# Mutating a minibinder against Cysteine-rich CPCC

The target is Cysteine-rich CPCC from Gammaproteobacteria.

Target sequence: MFLDMREESRTVECPCCGYICLKSGEYGEICQICYWEYDEEVEFRGTNPSVLNHGLTLIEARNNFDQFGACEERLVQYCLPPEARKEYKHVSET

Starting binder: DERAAVKARFRMLIKDNGGPDREEYLRRLEALLRSGDFDRLIEMIREGDPEVTARRFLSLLGIDPEEEPKLRMKAVKEAKRMKLRMKIDAQ

Computed backbone of the complex, before any changes:
């Protein structure tokens, strides 16, 4: 008997990578694609440092994702590779 | 920093899940965060079992973990996240 854990609803956009990959968007939820930790206190405008993400601003994290595929370069090894991201819709597709 | 992140996570945990006694629990939390018990709790997060850590956290707030099972489950989830993040950050 197999449990299909991938059928959990993922309806919330990660503000760093733009994929609709978060289950609830609750404070502290980790995005598996870019490893940004959801911090609703910094979401607006993106210039405030995030206490949950080592002082990174959302703008910095987005640039890092564009460059390295992770919100911080050192986290690349934990992030989904580009080919696995195809399972998720990106906000640019809407 | 690590301490600031742990404080933020515990504050949000209680704000979201503390129920009708939330304001009292937050007052106790602020006292805990200023105490030497907090330093010991950080070490428990880093090295210990998240279930044990969560129970100790609630006990330090004067909350019986057996009387608050939903809050306990949320605290375990948070302890697991913090432990993972600390381990990654230590690399």
């Amino acid at each position: 008997m197999f449990l299909d854990m991938r059928e959990e609803s993922r309806t919330v956009e990660c503000p760093c990578c733009g994929y609709i990959c978060l289950k609830s968007g609750e404070y502290g939820e980790i995005c598996q694609i870019c490893y940004w930790e959801y911090d609703e206190e910094v979401e607006f405008r993106g210039t405030n440092p995030s206490v949950l993400n080592h002082g990174l601003t959302l703008i910095e994290a987005r640039n890092n994702f564009d460059q390295f595929g992770a919100c911080e370069e050192r986290l690349v090894q934990y992030c989904l590779p580009p080919e696995a991201r195809k399972e998720y819709k990106h906000v640019s597709e809407t | 920093d690590e301490r600031a992140a742990v404080k933020a996570r515990f504050r949000m945990l209680i704000k979201d899940n503390g129920g009708p006694d939330r304001e009292e629990y937050l007052r106790r939390l602020e006292a805990l965060l200023r105490s030497g018990d907090f330093d010991r709790l950080i070490e428990m997060i880093r090295e210990g079992d998240p279930e044990v850590t969560a129970r100790r956290f609630l006990s330090l707030l004067g909350i019986d973990p057996e009387e608050e099972p939903k809050l306990r489950m949320k605290a375990v989830k948070e302890a697991k996240r913090m432990k993972l993040r600390m381990k990654i950050d230590a690399q």

All structures and binding changes here are computed predictions, not lab measurements.

## Step 1: A4K, I88W, D89E

All told, the A4K/I88W/D89E variant is predicted to bind more weakly. Neither it nor the starting binder docks convincingly, so contacts cannot explain the drop. The starting sequence remains the working design.

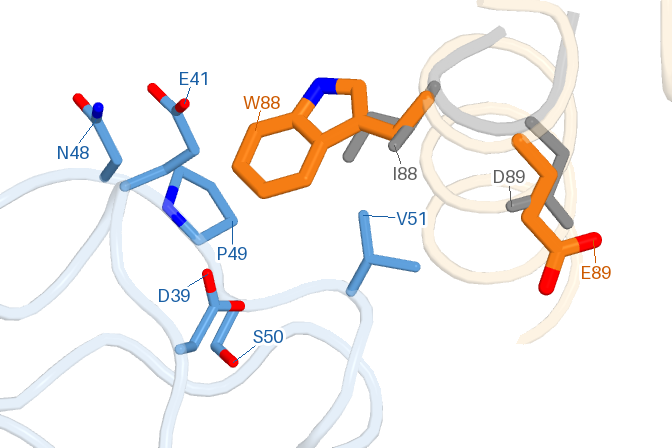
I88W and D89E near target Asp39, Glu41 and Val51, with the old binder overlaid on the new pose (old side chains gray, new orange, target residues blue). Only one of the repeated predictions is pictured each time, with dashes for its possible hydrogen bonds; the text follows the consensus of the predictions, so the two can differ.

## Step 2: I88M

From what the model says, I88M likely diminishes binding. A flexible side chain replaces a branched one in binder helix 5, but the docking is too uncertain to interpret. Ile88 stays.

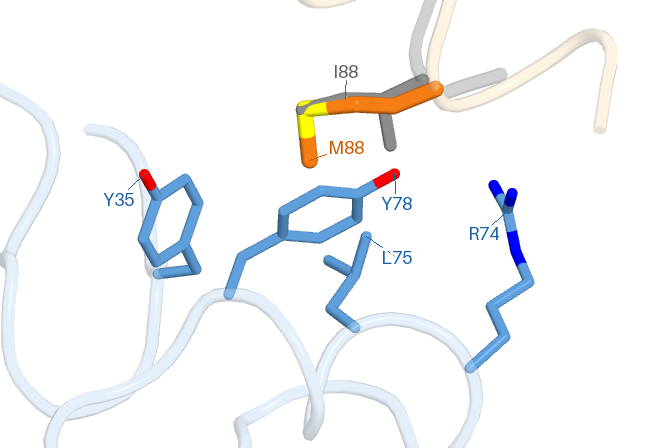
I88M with target Tyr35, Arg74 and Tyr78.

## Step 3: A5W, R81H, R85Q

A5W, R81H and R85Q render the binder less potent in the prediction. Losing two arginines could hurt against an acidic target, though no reliable pose backs that up. All three are dropped.

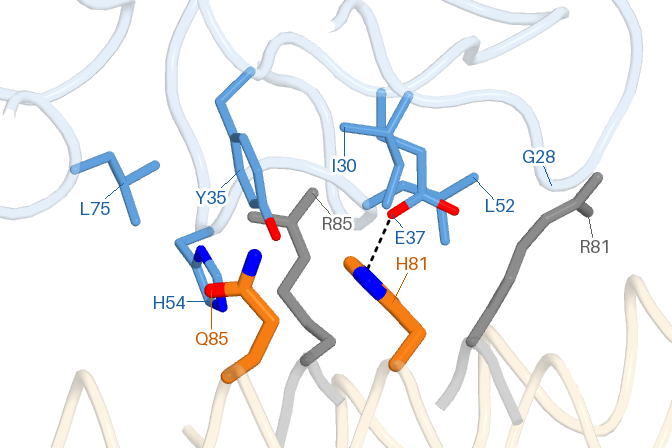
R81H and R85Q with target Gly28, Tyr35 and Glu37.

## Step 4: K77R

Put simply, K77R should leave the binder sticking about as before. The new Arg77 forms a salt bridge with target Glu26, but this brings no clear gain and is not kept.

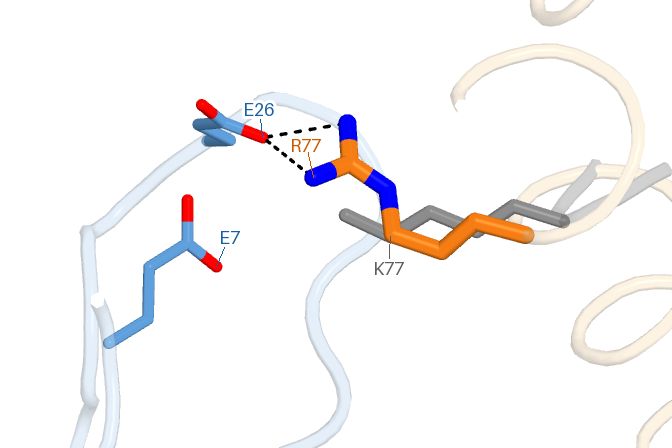
K77R with target Glu7 and Glu26.

## Step 5: A4I

There is reason to expect that A4I makes binding neither stronger nor weaker. Extra hydrophobic bulk early in binder helix 1 leaves the placement unresolved, and Ala4 stays.

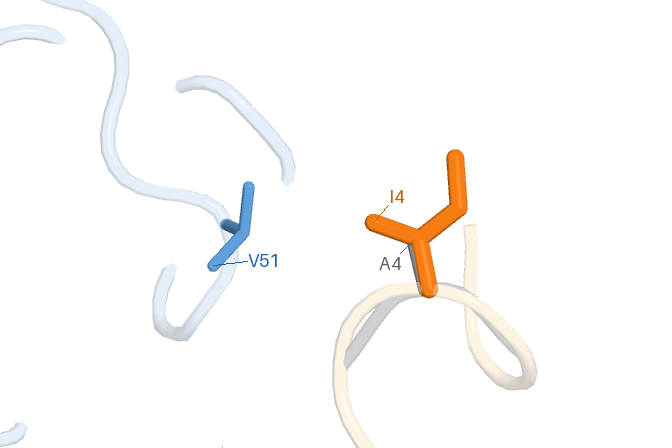
A4I beside target Val51.

## Step 6: K80E

The K80E variant is predicted to bind about the same. This charge reversal in helix 5 yields no dependable pose either, so the working design is unchanged.

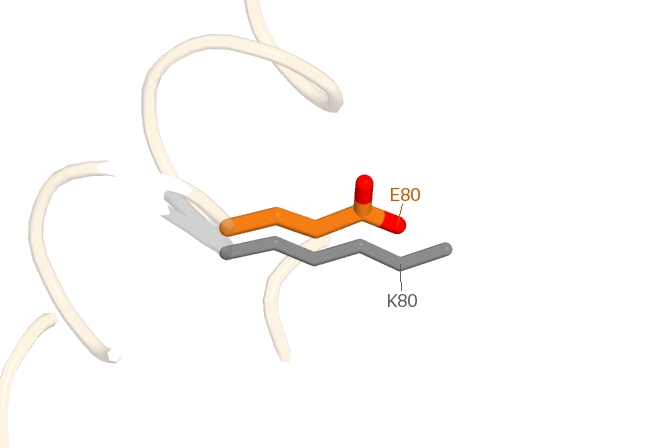
K80E, with no target residue close enough to draw.

## Step 7: D16H

According to the model, D16H likely enhances binding greatly. The binder now docks in a defined way, with His16 in helix 1 resting against target Tyr27 and hydrogen bonding to target Glu40.

Aspartate would plausibly be repelled by that glutamate, whereas histidine offers a hydrogen bond donor and a flat ring to lay against tyrosine. This becomes the working design.

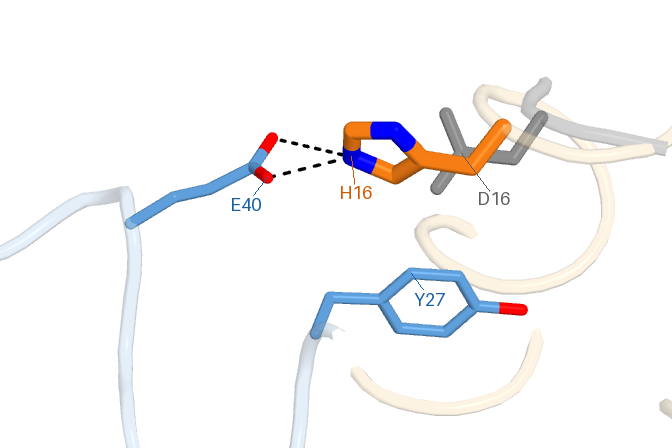
D16H with target Tyr27 and Glu40.

## Step 8: A4L, L13I, R81E

A4L, L13I and R81E render the binder far less potent in the model. Binder Ala4 and Leu13 only graze the target, while Arg81 lies against target Gly28 and hydrogen bonds to its backbone.

The variant loses its defined pose. Glutamate cannot donate that bond, making R81E a suspect, though it is not tested alone. The working design stands.

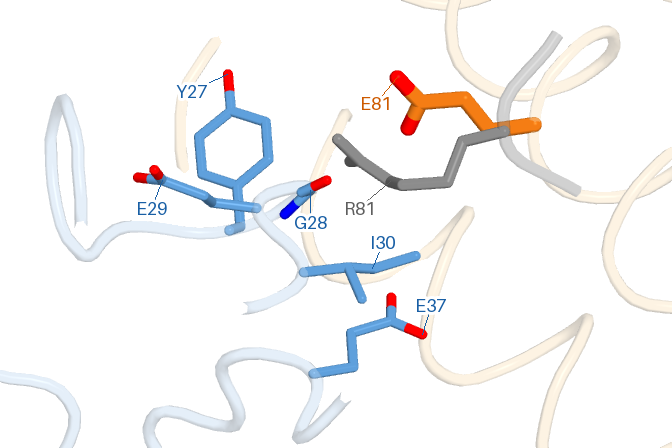
R81E with target Tyr27, Gly28 and Glu37.

## Step 9: M12H, H16R, R46K

M12H, H16R and R46K are expected to make the binder stick much less tightly. His12 keeps methionine's contact with target Tyr27 and hydrogen bonds to target Glu40. Arg16 forms a salt bridge with Glu40 but leaves Tyr27. Position 46 has no consistent contact either way.

Elsewhere, binder Lys15 loses its salt bridge to Glu40, and Asn17 and Arg81 lose hydrogen bonds to target Tyr27 and Gly28. Crowding donors around one glutamate may displace existing partners. None is kept.

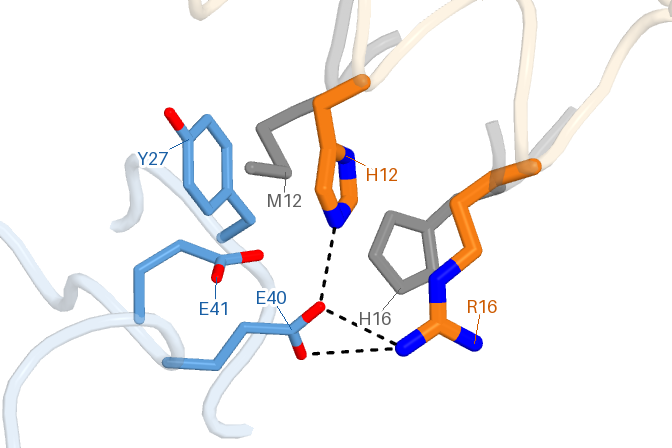
M12H and H16R with target Tyr27 and Glu40.

## Step 10: A5L, R9Y, R81N

Expect A5L, R9Y and R81N to make binding much weaker. In the working design, Ala5 brushes target Val51 and Leu52, while Arg9 pairs with target Glu37 and leans on Leu52.

Tyrosine cannot supply that charge, and asparagine may be too short to replace Arg81 at target Gly28. The docking becomes unreliable, and the variant is discarded.

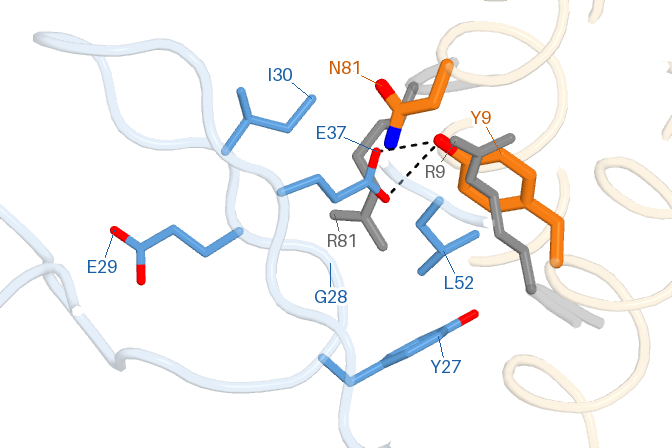
R9Y and R81N with target Gly28, Glu37 and Leu52.

## Step 11: R9H, K15G, K74G

Overall, the R9H/K15G/K74G variant is predicted to bind far more weakly. It gives up the side chains forming salt bridges to target Glu37 and Glu40; binder Lys74 has no persistent contact at this stage. Two glycines could also loosen the helices. No clear pose survives, and the mutations are dropped.

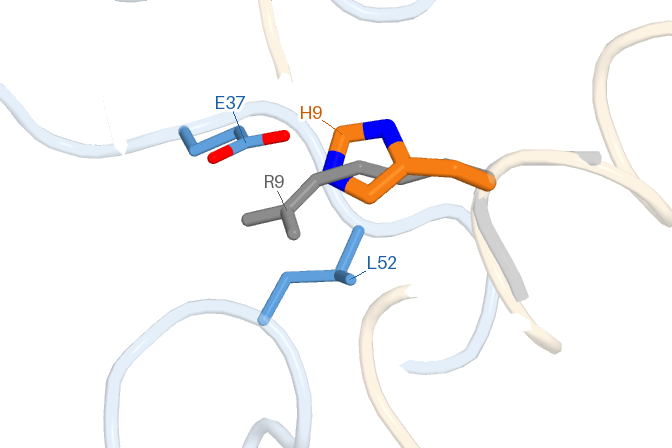
R9H with target Glu37 and Leu52.

## Step 12: M12V, H16F, K74R

The model suggests that M12V, H16F and K74R sharply diminish binding. Binder Met12 and His16 both contact target Tyr27 and Glu40. Valine has less reach, and phenylalanine cannot donate a hydrogen bond, which may be why the pose becomes uncertain. The working design stays.

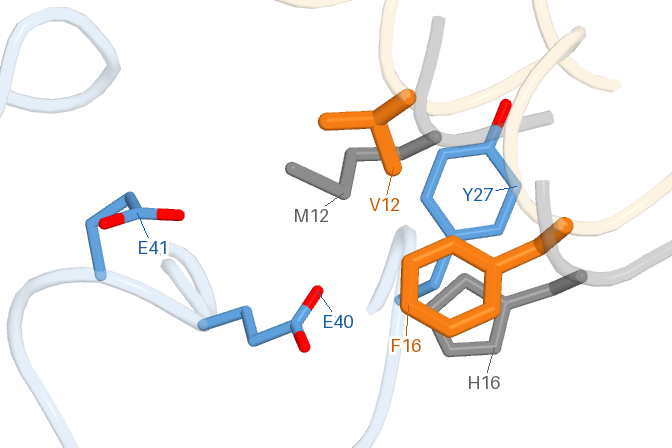
M12V and H16F with target Tyr27 and Glu40.

## Step 13: K15Y, N17M, Q91L

K15Y, N17M and Q91L leave the binder far less potent, as modelled. They remove Lys15's salt bridge to target Glu40, Asn17's hydrogen bond to target Tyr27, and terminal Gln91's hydrogen bond to target Tyr78. Without a trustworthy pose, the losses cannot be weighed separately. None carries forward.

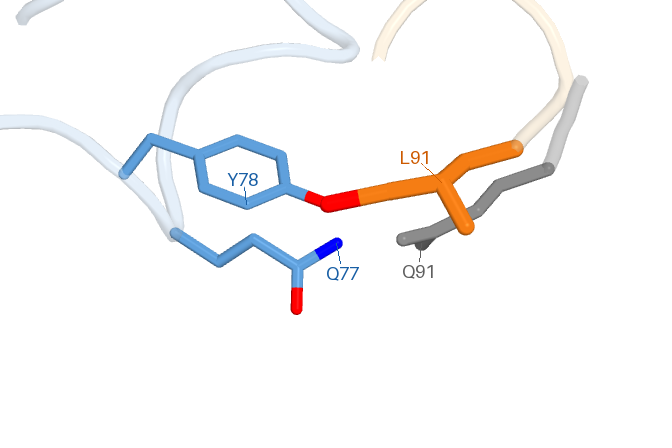
Q91L with target Gln77 and Tyr78.

## Step 14: N17Y, M73E, E78L

Put simply, N17Y, M73E and E78L are predicted to make the binder stick more tightly. Where Asn17 makes a hydrogen bond to target Tyr27, Tyr17 nestles against that residue and hydrogen bonds to the backbone of target Gly25 and Tyr27. Binder Met12 also shifts from target Glu40 to Gly28.

In helix 5, position 73 stays off the target, and Leu78 gives up Glu78's marginal touch on Tyr27. The contacts point to Tyr17, although no variant isolates it. All three join the working design.

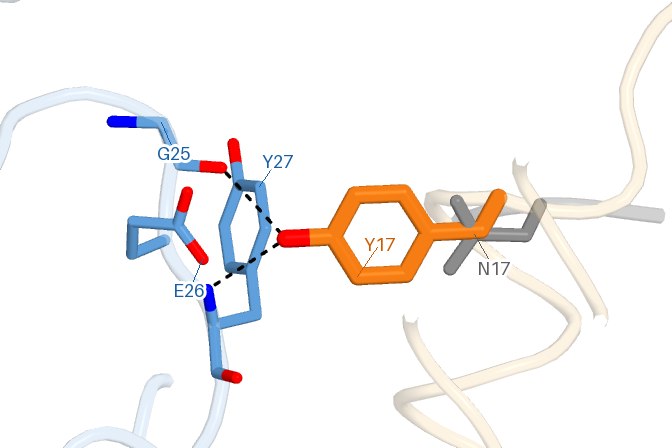
N17Y with target Gly25, Glu26 and Tyr27.

## Step 15: Y17L, R85F, D89S

There is reason to expect much weaker binding from Y17L, R85F and D89S. Leu17 loses tyrosine's hold on the target loop. Phe85 trades arginine's salt bridge with target Glu37 and hydrogen bonds to Leu52 and Asn53 for packing against Ile30, Tyr35 and His54.

Binder Asp89 bonds to target His54 and Arg74, while Ser89 merely skims Arg74. The new packing apparently cannot repay so many lost polar contacts, and the variant is set aside.

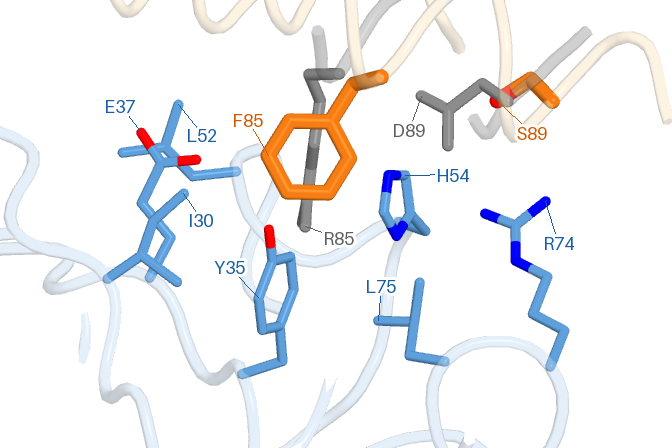
R85F and D89S with target Tyr35, Glu37, His54 and Arg74.

## Step 16: H16F, L84E, D89K

All told, the H16F/L84E/D89K variant is computed to bind far more weakly. Phe16 still meets target Tyr27 but lets go of Glu40, and Glu84 loses leucine's faint contact with target Tyr35.

Lys89 still touches target His54, but without aspartate's hydrogen bond or its salt bridge to target Arg74, which probably repels lysine. The working design is retained.

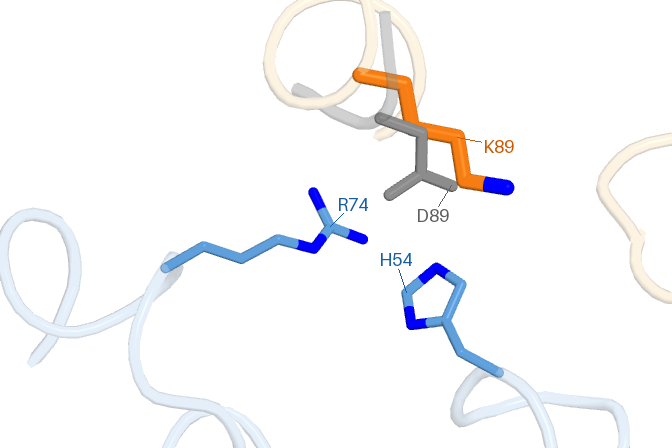
D89K with target His54 and Arg74.

## Step 17: H16N

From what the model says, H16N likely diminishes binding substantially. Asn16 touches target Tyr27 but no longer engages Glu40. Binder Leu13 gains contact with Tyr27, but Met12 leaves target Gly28, and Tyr17 loses its Tyr27 packing and its bond to target Gly25.

This single mutation suggests that polarity is not enough: histidine's ring seems to span both target residues and help seat its neighbors. His16 stays.

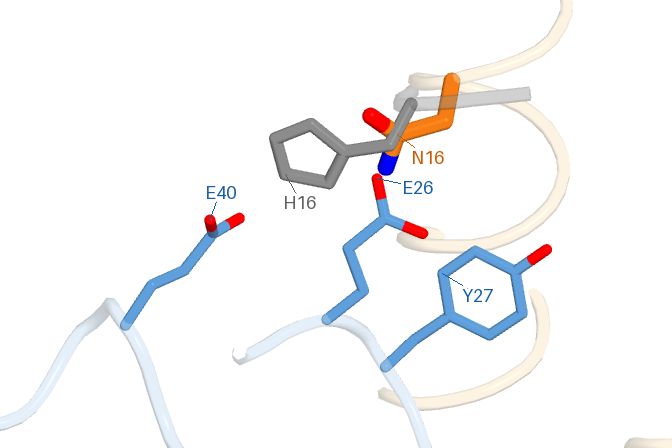
H16N with target Glu26, Tyr27 and Glu40.

## Step 18: H16Y, R81H, Q91M

H16Y, R81H and Q91M render the binder much less potent in the prediction. Tyr16 keeps the hydrogen bond to target Glu40 but loses Tyr27. His81 turns to target Ile30 and Glu37, abandoning arginine's backbone bonds to Tyr27 and Gly28, and Met91 cannot keep the hydrogen bond to target Tyr78.

The new contacts seem a poor exchange for a looser grip on the Tyr27 loop. The mutations are dropped.

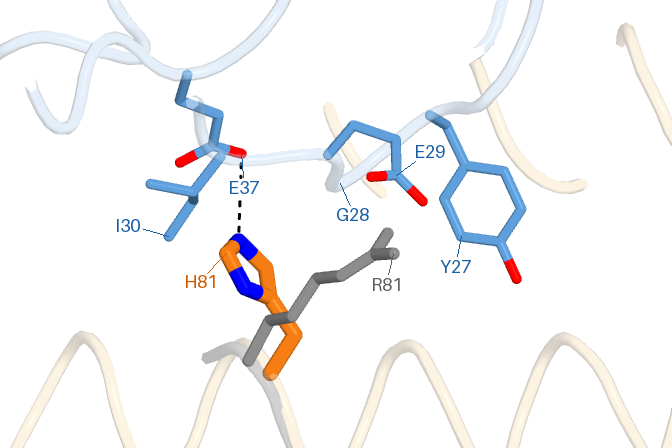
R81H with target Tyr27, Gly28, Ile30 and Glu37.

## Step 19: R9Q, R81T, I88A

R9Q, R81T and I88A should make the binder stick far less tightly. Gln9 lacks the charge for target Glu37, Thr81 probably cannot reach the target backbone, and Ala88 removes most of the side chain lying against target Tyr35 and Tyr78. The pose is no longer dependable, and the working design holds.

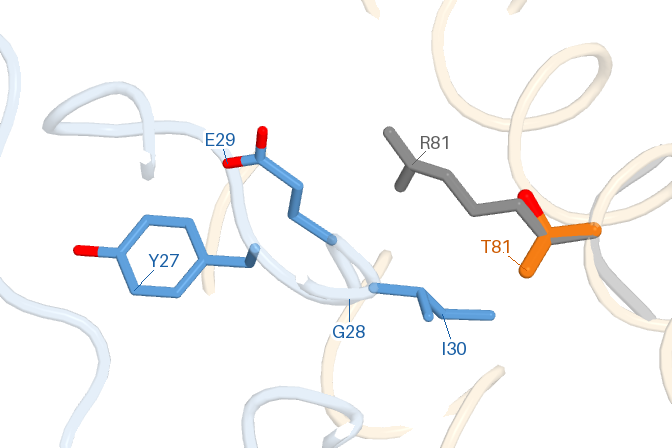
R81T near target Tyr27 and Gly28, with the variant overlaid on the earlier design's pose.

## The final design

The best design comes from step 14 and carries D16H, N17Y, M73E and E78L. It has a confidently modelled interface and far stronger predicted binding than the start.

Final binder: DERAAVKARFRMLIKHYGGPDREEYLRRLEALLRSGDFDRLIEMIREGDPEVTARRFLSLLGIDPEEEPKLREKAVKLAKRMKLRMKIDAQ

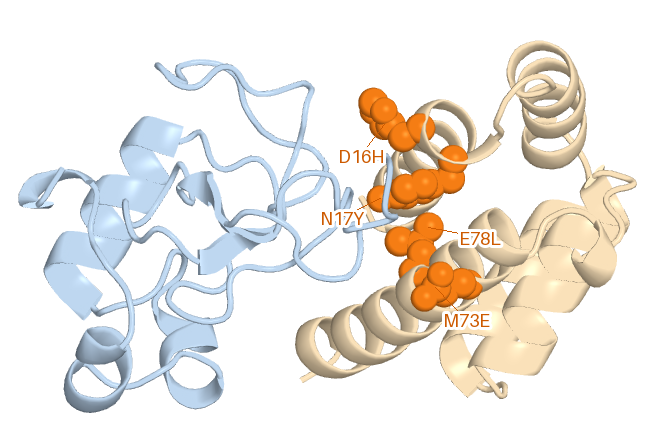
The final complex, with the target pale blue, the binder pale orange and the mutated side chains as orange spheres.

## What this target wants

The predictions favor histidine at binder position 16, the only residue tried there that engages both target Tyr27 and Glu40. Around it, they favor Tyr17 and Arg81 bonding to the backbone of the target's Gly25–Gly28 loop, with Met12 supplying hydrophobic contact.

The target's glutamates take positive partners: Arg9 and Arg85 for Glu37, Lys15 for Glu40, and Lys74 for Glu26. The binder's C-terminal end suits different chemistry, with hydrophobic Ile88 against target Tyr35 and Tyr78, acidic Asp89 at target His54 and Arg74, and Gln91 hydrogen bonding to Tyr78.

The predictions argue against replacing His16, stripping the interface arginines, putting a positive charge at 89, or trading hydrogen bonds for bulk alone. Support is firmest for position 16, since most other positions change only in combination.